Editing a nanobody against a Lokiarchaeota SHSP domain protein

The target was an SHSP domain-containing protein from Candidatus Lokiarchaeota: MSTVEKEKEMVEKKEEVAESKKSEEEIKYRIRPTRYLNYDCIENKWEMEFHLPGVPKENVKFKILNDAYSLEAKRDQALYHSSEYLPFEIDTDSVKAEYNNGLLYVSGKIKDPMADAVEIKLN

The starting nanobody, numbered sequentially like the target, was: EVQLVESGGGLVQAGGFLRLSCELRGSTFSTFAVAWFRQAPGKEREFVAGMRWDGSTAEFVKGRFTISRDNAKSTVYLQMSSLKPEDTAIYFCARRSLGLLTTSEERYEYWGRGTQVTVSS

Computed backbone of the complex, before any changes:
Amino acid sequence: MSTVEKEKEMVEKKEEVAESKKSEEEIKYRIRPTRYLNYDCIENKWEMEFHLPGVPKENVKFKILNDAYSLEAKRDQALYHSSEYLPFEIDTDSVKAEYNNGLLYVSGKIKDPMADAVEIKLN
Amino acid sequence: EVQLVESGGGLVQAGGFLRLSCELRGSTFSTFAVAWFRQAPGKEREFVAGMRWDGSTAEFVKGRFTISRDNAKSTVYLQMSSLKPEDTAIYFCARRSLGLLTTSEERYEYWGRGTQVTVSS
């Protein structure tokens, strides 16, 4: 997305978000943060990075589902957001996250696809 | 065996520049991340800059430090400019088996011995 298109999109979203953020600073910009995803299906490991410049740690909300994530992070009048399905199922008990200087790093294991496997008897 | 060898440190006046080198021996660049950390006296080791497996970068010392690499020499560089006395530290090169960056030093499996950078006022 070009800088001009990003700024235009942000203005349009600002109008849509204004009435829903009454108890905090009014959201004028919605931004998709830079995201990196790396995973290894042989070792069953995954990791992600998100760049959230200027966002204090307490304003970062990161949620994991079985095969998806949801990120919302607020800075002044900007809302960083990212939600996507992943090409694997997450072992949710293995997930670890760390945040420092605007860099959110998340890692975990891929759920064993055979964990719920049922052996079929041969006749 | 993977070995990381830093060089290029030294004494420099405030406002000066240095280029640190990290030669990676025993491996190629294709699947891992490399980062520079620094440790000032009495402080914990902190992330400075890094390069992911795909060549993209994260640089925490905005506008002053730039990371780059030379694949033919298996070397990663940290170009430091506009140096300040606060930049005085031992600078370490580190590598991890996964391709993304993290600020947590415990996630880097291989470390160099470090090179001293001293910035005088």
């Amino acid at each position: 997305m070009s800088t001009v298109e990003k700024e235009k999109e942000m203005v349009e979203k600002k109008e849509e978000v204004a009435e829903s953020k009454k108890s905090e600073e009014e959201i004028k910009y919605r931004i998709r943060p830079t995201r990196y995803l790396n995973y290894d299906c042989i070792e069953n490991k995954w990791e992600m990075e998100f760049h959230l410049p200027g966002v204090p740690k307490e304003n970062v909300k990161f949620k994991i589902l079985n095969d998806a994530y949801s990120l919302e992070a607020k800075r002044d009048q900007a809302l960083y957001h990212s939600s996507e399905y992943l090409p694997f199922e997450i072992d949710t008990d293995s997930v670890k996250a760390e945040y420092n200087n605007g860099l959110l790093y998340v890692s975990g294991k891929i759920k064993d696809p055979m964990a719920d496997a049922v052996e079929i008897k041969l006749n | 065996e993977v070995q990381l060898v830093e060089s290029g440190g030294g004494l420099v006046q405030a406002g000066g520049f240095l280029r640190l080198s990290c030669e990676l021996r025993g491996s190629t660049f294709s699947t891992f991340a490399v980062a520079w950390f620094r440790q000032a006296p009495g402080k914990e080791r902190e992330f400075v800059a890094g390069m992911r497996w795909d060549g993209s970068t994260a640089e925490f010392v905005k506008g002053r430090f730039t990371i780059s690499r030379d694949n033919a020499k298996s070397t990663v560089y940290l170009q430091m400019s506009s140096l300040k006395p606060e930049d005085t530290a031992i600078y370490f090169c580190a590598r991890r088996s996964l391709g993304l960056l993290t600020t947590s030093e415990e996630r880097y499996e291989y470390w160099g011995r470090g090179t001293q950078v001293t910035v005088s006022s």

Every structure and binding outcome here comes from prediction, and nothing was measured.

The first round put proline in place of Leu100 and glycine in place of Arg107, both in the nanobody's CDR3. The variant greatly underperformed the starting design in silico and could not be placed reliably on the target. Leu100 had lain against target residues 36 to 38 and 47 to 49, with a backbone hydrogen bond to Glu47, while Arg107 had formed a salt bridge with the target's Glu98. Proline lacks an amide hydrogen and glycine has no side chain, so either edit could have been responsible. The starting design remained the parent.

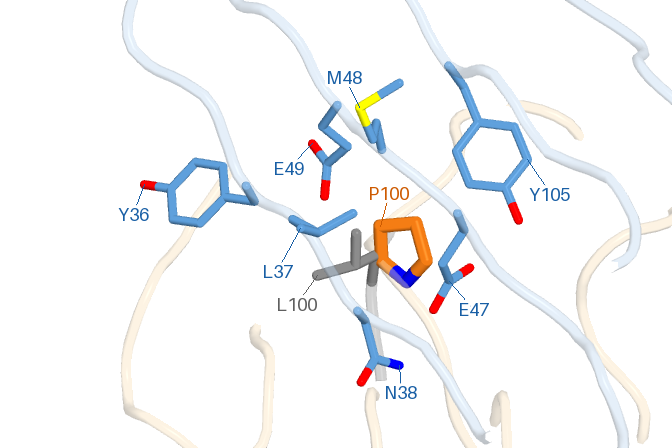
Proline at 100, overlaid on the parent's pose near target Tyr36 and Glu47, with the old side chain gray, the new one orange and target residues blue. These views use one predicted model apiece and draw its polar contacts as dashes; the text counts only contacts that most of the models share.

Round two tried isoleucine in place of Ser104 in CDR3, and it underperformed the parent by a wide margin in silico. Serine had hydrogen-bonded to the target's Glu98, whereas the variant had no dependable pose. A branched hydrocarbon beside a carboxylate was probably a poor substitute for a small hydroxyl.

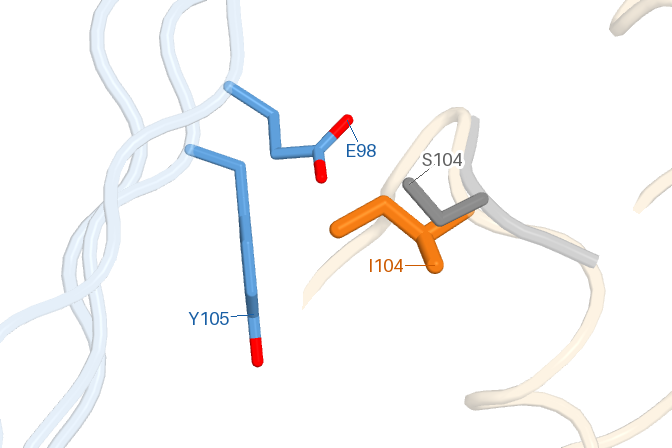
Isoleucine at 104 with target Glu98 and Tyr105.

With glutamine in place of Trp53 in CDR2, round three performed on a par with the parent in silico. Tryptophan had made no lasting contact, and glutamine's amide formed a hydrogen bond to the target's Asn38. Such a bond may gain little over bonding to water, and the edit was not kept.

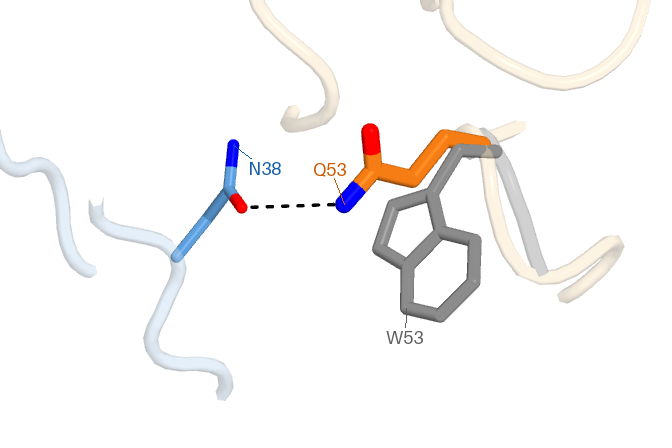
Glutamine at 53 with target Asn38.

Round four combined glutamine in place of Trp53 with asparagine in place of Arg107, and the pair outperformed the parent in silico. Gln53 only grazed the target's Asn38. Asn107 gave up arginine's salt bridge to target Glu98 and its contacts with Tyr105 and Ser107, staying just within reach of Glu98 and Tyr105. Meanwhile the nanobody's Thr103 gained side-chain and backbone hydrogen bonds to Glu98, and its Arg52 settled against Glu49. Because glutamine alone had been neutral, the gain pointed to Asn107, at least in this combination, perhaps because it left room for the loop to approach Glu98. This variant became the parent.

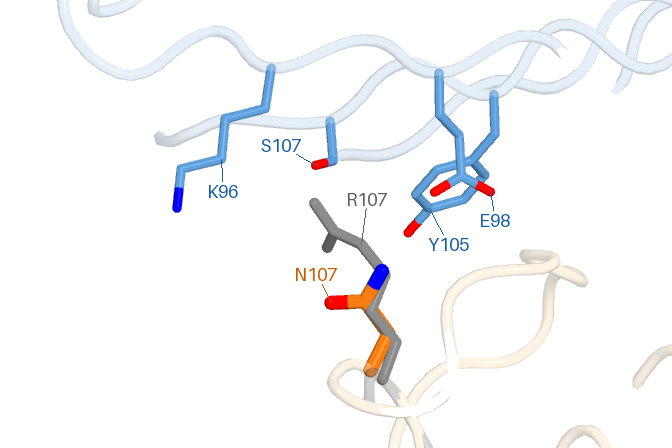
Asparagine at 107 with target Lys96, Glu98, Tyr105 and Ser107.

In round five, CDR3 received lysine in place of Arg96 and serine in place of Thr102. Together they outperformed the parent in silico, and both were carried forward. Lysine kept the salt bridge to the target's Glu47, though not the hydrogen bond to Tyr105. Serine, like threonine, bonded to target Glu98 and rested against Tyr105, and the framework's Phe60 newly reached target Asn100. Slimmer side chains with the same charge and hydroxyl may have fitted more easily, but neither edit could be credited separately.

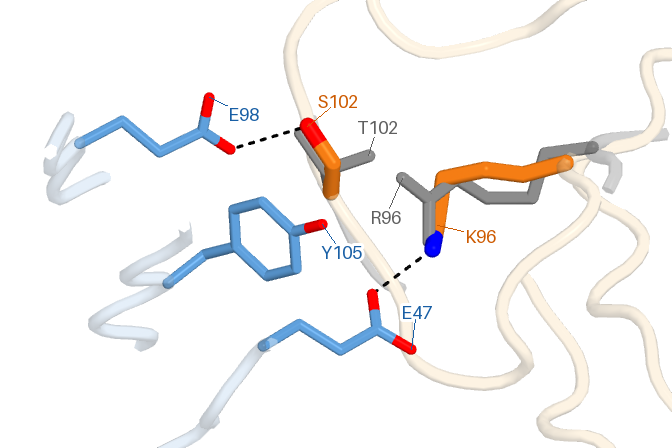
Lysine at 96 and serine at 102 with target Glu47, Glu98 and Tyr105.

Phenylalanine in place of Leu100 and lysine in place of Leu101 followed in round six, and underperformed badly in silico. The ring kept leucine's contacts and added the target's Tyr105, but Lys101 lost the backbone hydrogen bond to target Glu49 and formed no salt bridge with it. The nanobody's Phe60 and Thr103 also lost contact with target Asn101 and Asn100, respectively. The loop may have been displaced from the target's strand, a cost that a new salt bridge from its Glu109 to target Lys45 did not offset.

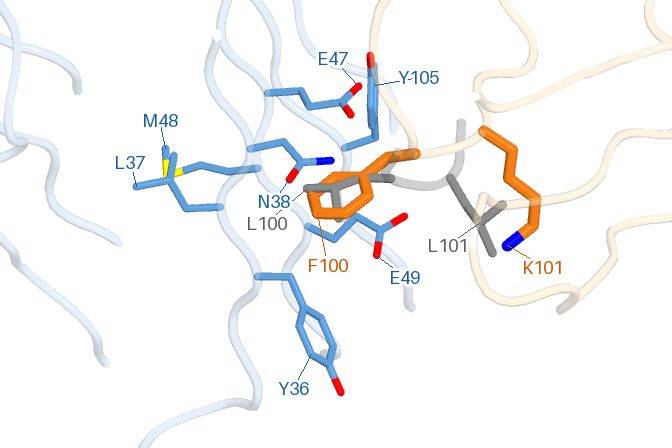
Phenylalanine at 100 and lysine at 101 with target Tyr36, Glu47, Glu49 and Tyr105.

Round seven placed glutamine in place of Asp54 in CDR2, and the design underperformed the parent in silico. Aspartate had only brushed the target's Tyr36, and glutamine made no persistent contact. Despite some gains elsewhere, the nanobody's Gln53 and Leu100 lost their interactions with target Asn38, and Leu101 lost its backbone bond to Glu49. Aspartate may have helped indirectly, by holding CDR2 in shape.

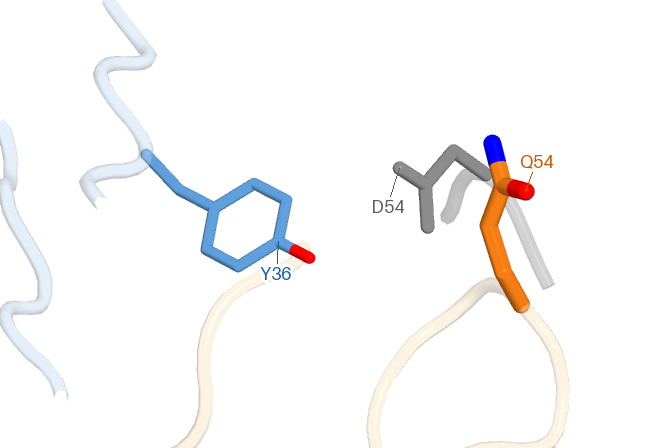
Glutamine at 54 with target Tyr36.

Methionine in place of Leu98 in CDR3, the edit of round eight, outperformed the parent in silico. Leucine had lain against the target's Lys45 and Glu47, and methionine kept both while extending to Asn38 and Tyr39. Its longer, unbranched side chain probably followed the strand surface more closely. The nanobody's Ser104 also gained a backbone bond to target Glu98, while Gln53 lost its bond to Asn38. The variant became the parent.

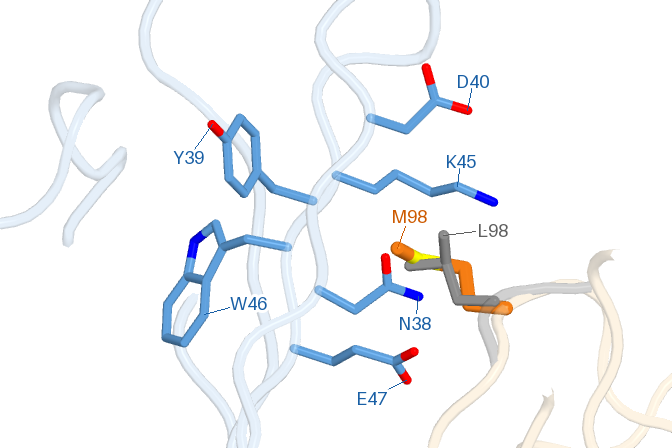
Methionine at 98 with target Asn38, Tyr39, Lys45 and Glu47.

Round nine introduced tyrosine in place of Leu100 and isoleucine in place of Ser102. In silico it underperformed severely, and no reliable complex emerged. Tyrosine added bulk where leucine had fitted between the target's Tyr36 and Glu47, and isoleucine removed the hydroxyl that bonded to target Glu98. Either could have unseated the loop.

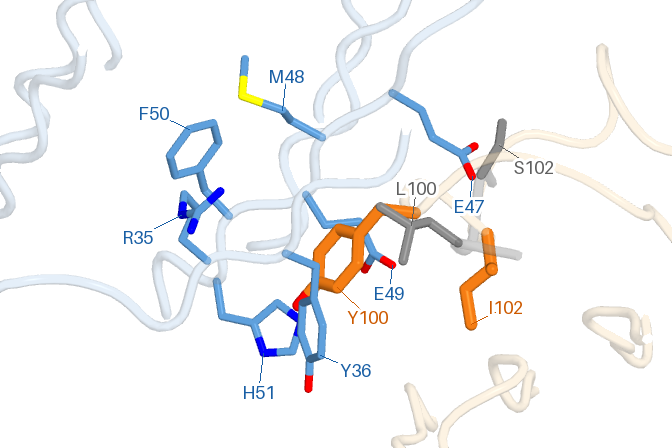
Tyrosine at 100 and isoleucine at 102, overlaid on the parent's pose near target Tyr36, Glu47, Glu49 and His51.

Leucine in place of Gln53 left performance in silico about level in round ten, and was not adopted. Both side chains merely skimmed the target's Asn38. With tryptophan, glutamine and leucine faring alike, the position appeared to be peripheral.

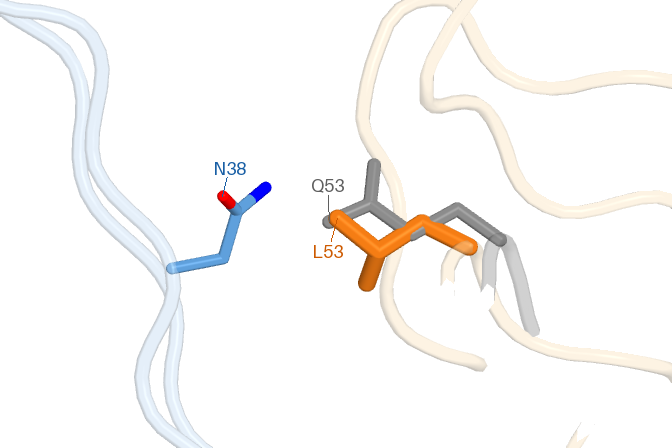
Leucine at 53 with target Asn38.

For round eleven, the edits were isoleucine in place of Leu100 and isoleucine in place of Ser104. The result heavily underperformed the parent in silico. Ile100 kept the backbone bond to the target's Glu47 and reached Tyr105, but lost Leu37 and Asn38. Ile104 lay against target Glu98 without serine's side-chain or backbone hydrogen bonds. Since that edit had already been costly alone, the harm from Ile100, if any, remained uncertain.

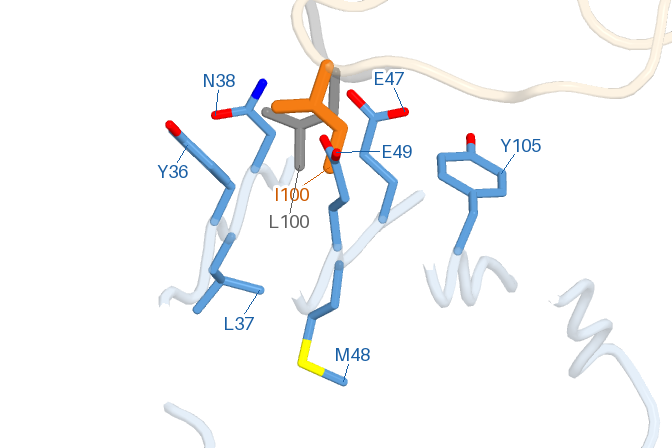
Isoleucine at 100 with target Tyr36, Leu37, Asn38, Glu47 and Tyr105.

Round twelve paired serine in place of Ala58, in CDR2, with phenylalanine in place of Leu100, and again the variant underperformed by far in silico. Neither residue at 58 made sustained contact. Phenylalanine retained leucine's contacts except with the target's Met48, too small a change to explain the drop. A poor fit of the rigid ring was plausible, though an effect of Ser58 on the nanobody itself could not be excluded.

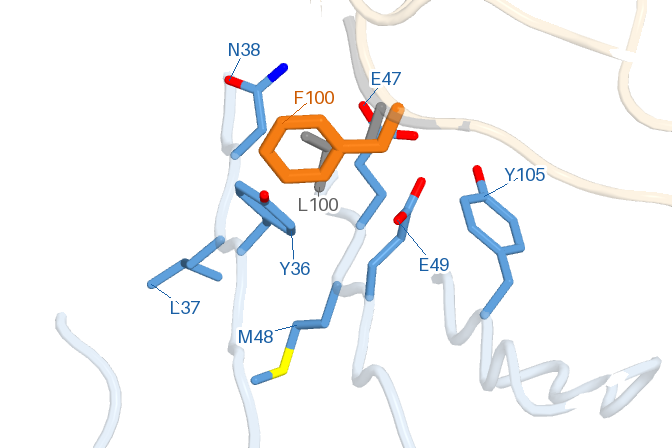
Phenylalanine at 100 with target Tyr36, Glu47, Met48 and Glu49.

In round thirteen, tryptophan in place of Ser102 caused the design to underperform drastically in silico, leaving its pose uncertain. Serine had sat against the target's Tyr105 while bonding to Glu98. Threonine had done the same, whereas both variants lacking the hydroxyl had fared poorly, suggesting a tight, polar site.

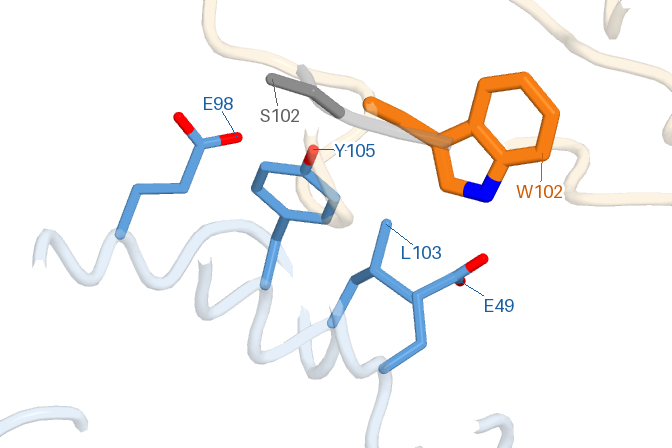
Tryptophan at 102, overlaid on the parent's pose near target Glu49, Glu98, Leu103 and Tyr105.

Round fourteen used phenylalanine in place of Leu100 and proline in place of Leu101, a combination that strongly underperformed in silico. Phenylalanine again added the target's Tyr105, but proline, which cannot donate a backbone hydrogen bond, lost the link to Glu49. The nanobody's Arg52 also lost target Tyr36 and His51. New polar contacts to target Lys45 and Lys96 apparently could not make up for disruption at the center.

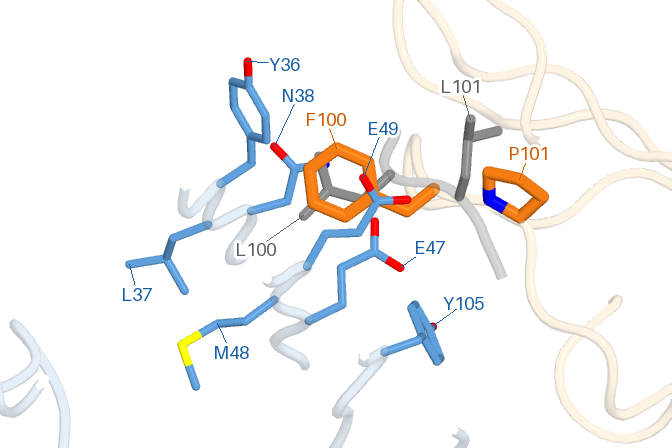
Phenylalanine at 100 and proline at 101 with target Tyr36, Glu47, Glu49 and Tyr105.

With methionine in place of Ser56 in CDR2 and valine in place of Ser97 in CDR3, round fifteen underperformed the parent substantially in silico. Methionine turned a glancing contact with the target's Tyr36 into a firm one, while valine lost serine's faint contact with Lys45. The nanobody's Arg52 lost its packing against target Glu49 and its hydrogen bond to His51. Methionine may have crowded that arginine, or valine may have altered CDR3.

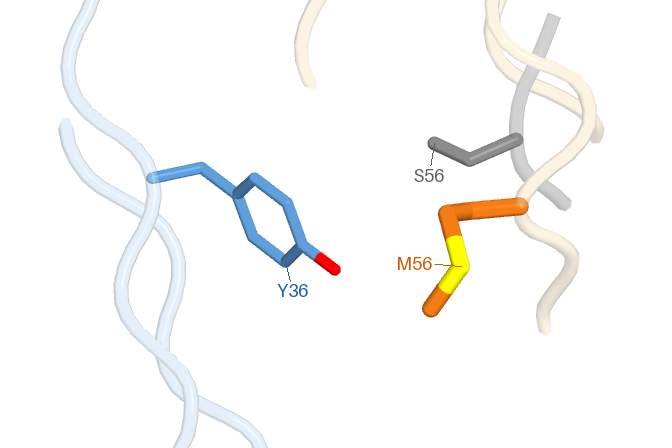
Methionine at 56 with target Tyr36.

Round sixteen tested valine in place of Leu101, which roughly matched the parent in silico and was not kept. The backbone hydrogen bond to the target's Glu49 survived, as it had not in the variants carrying lysine or proline. This suggested that backbone placement mattered more here than the exact aliphatic side chain.

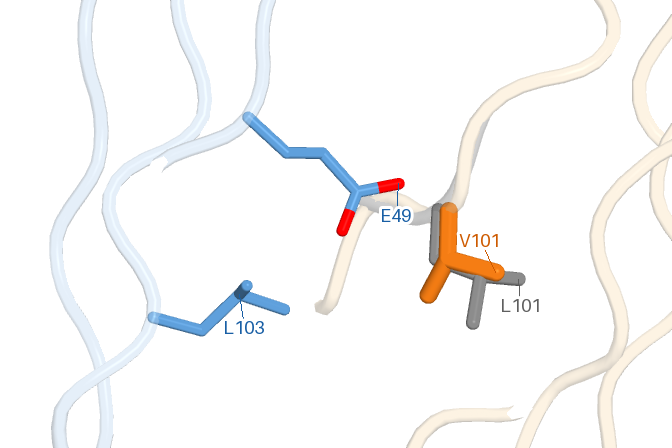
Valine at 101 with target Glu49 and Leu103.

The best design came from round eight and carried Gln53, Lys96, Met98, Ser102 and Asn107. It far outperformed the starting nanobody in silico, with a confidently predicted interface.

Its sequence was: EVQLVESGGGLVQAGGFLRLSCELRGSTFSTFAVAWFRQAPGKEREFVAGMRQDGSTAEFVKGRFTISRDNAKSTVYLQMSSLKPEDTAIYFCARKSMGLLSTSEENYEYWGRGTQVTVSS

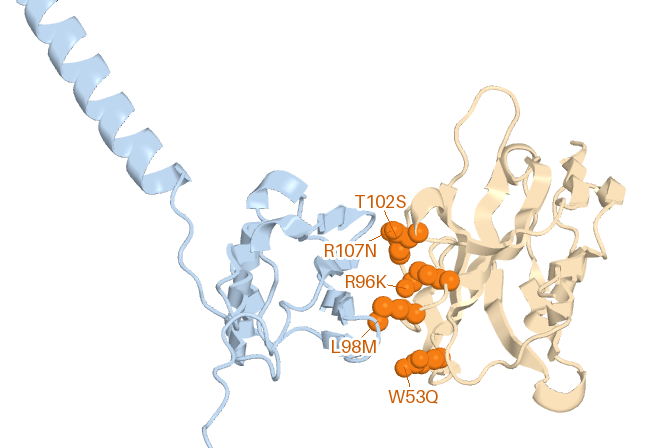
The final complex, with the target pale blue, the nanobody pale orange and side chains that differ from the start as orange spheres.

Against this target, the predictions favored a CDR3 held along a strand by backbone hydrogen bonds, from Gly99 and Leu100 to target Glu47 and from an aliphatic residue at 101 to Glu49. Leucine was the safest choice at 100, since every variant replacing it fared much worse, although each carried a second edit. Beside it, the predictions favored flexible methionine at 98, reaching target Asn38 and Tyr39, and a positive charge at 96 facing Glu47. The target's Glu98 was best met by small hydroxyl residues at 102, 103 and 104, with asparagine preferred to arginine at 107. Outside CDR3, Arg52 engaged target Tyr36, Glu49 and His51, and Phe60 covered target Asn100, Asn101 and Leu103. Position 53 was permissive, while aspartate was preferred to glutamine at 54. The predictions disfavored bulky hydrophobic residues at 102 and 104, and designs that gained peripheral contacts while losing the backbone pairing or the hold of Arg52.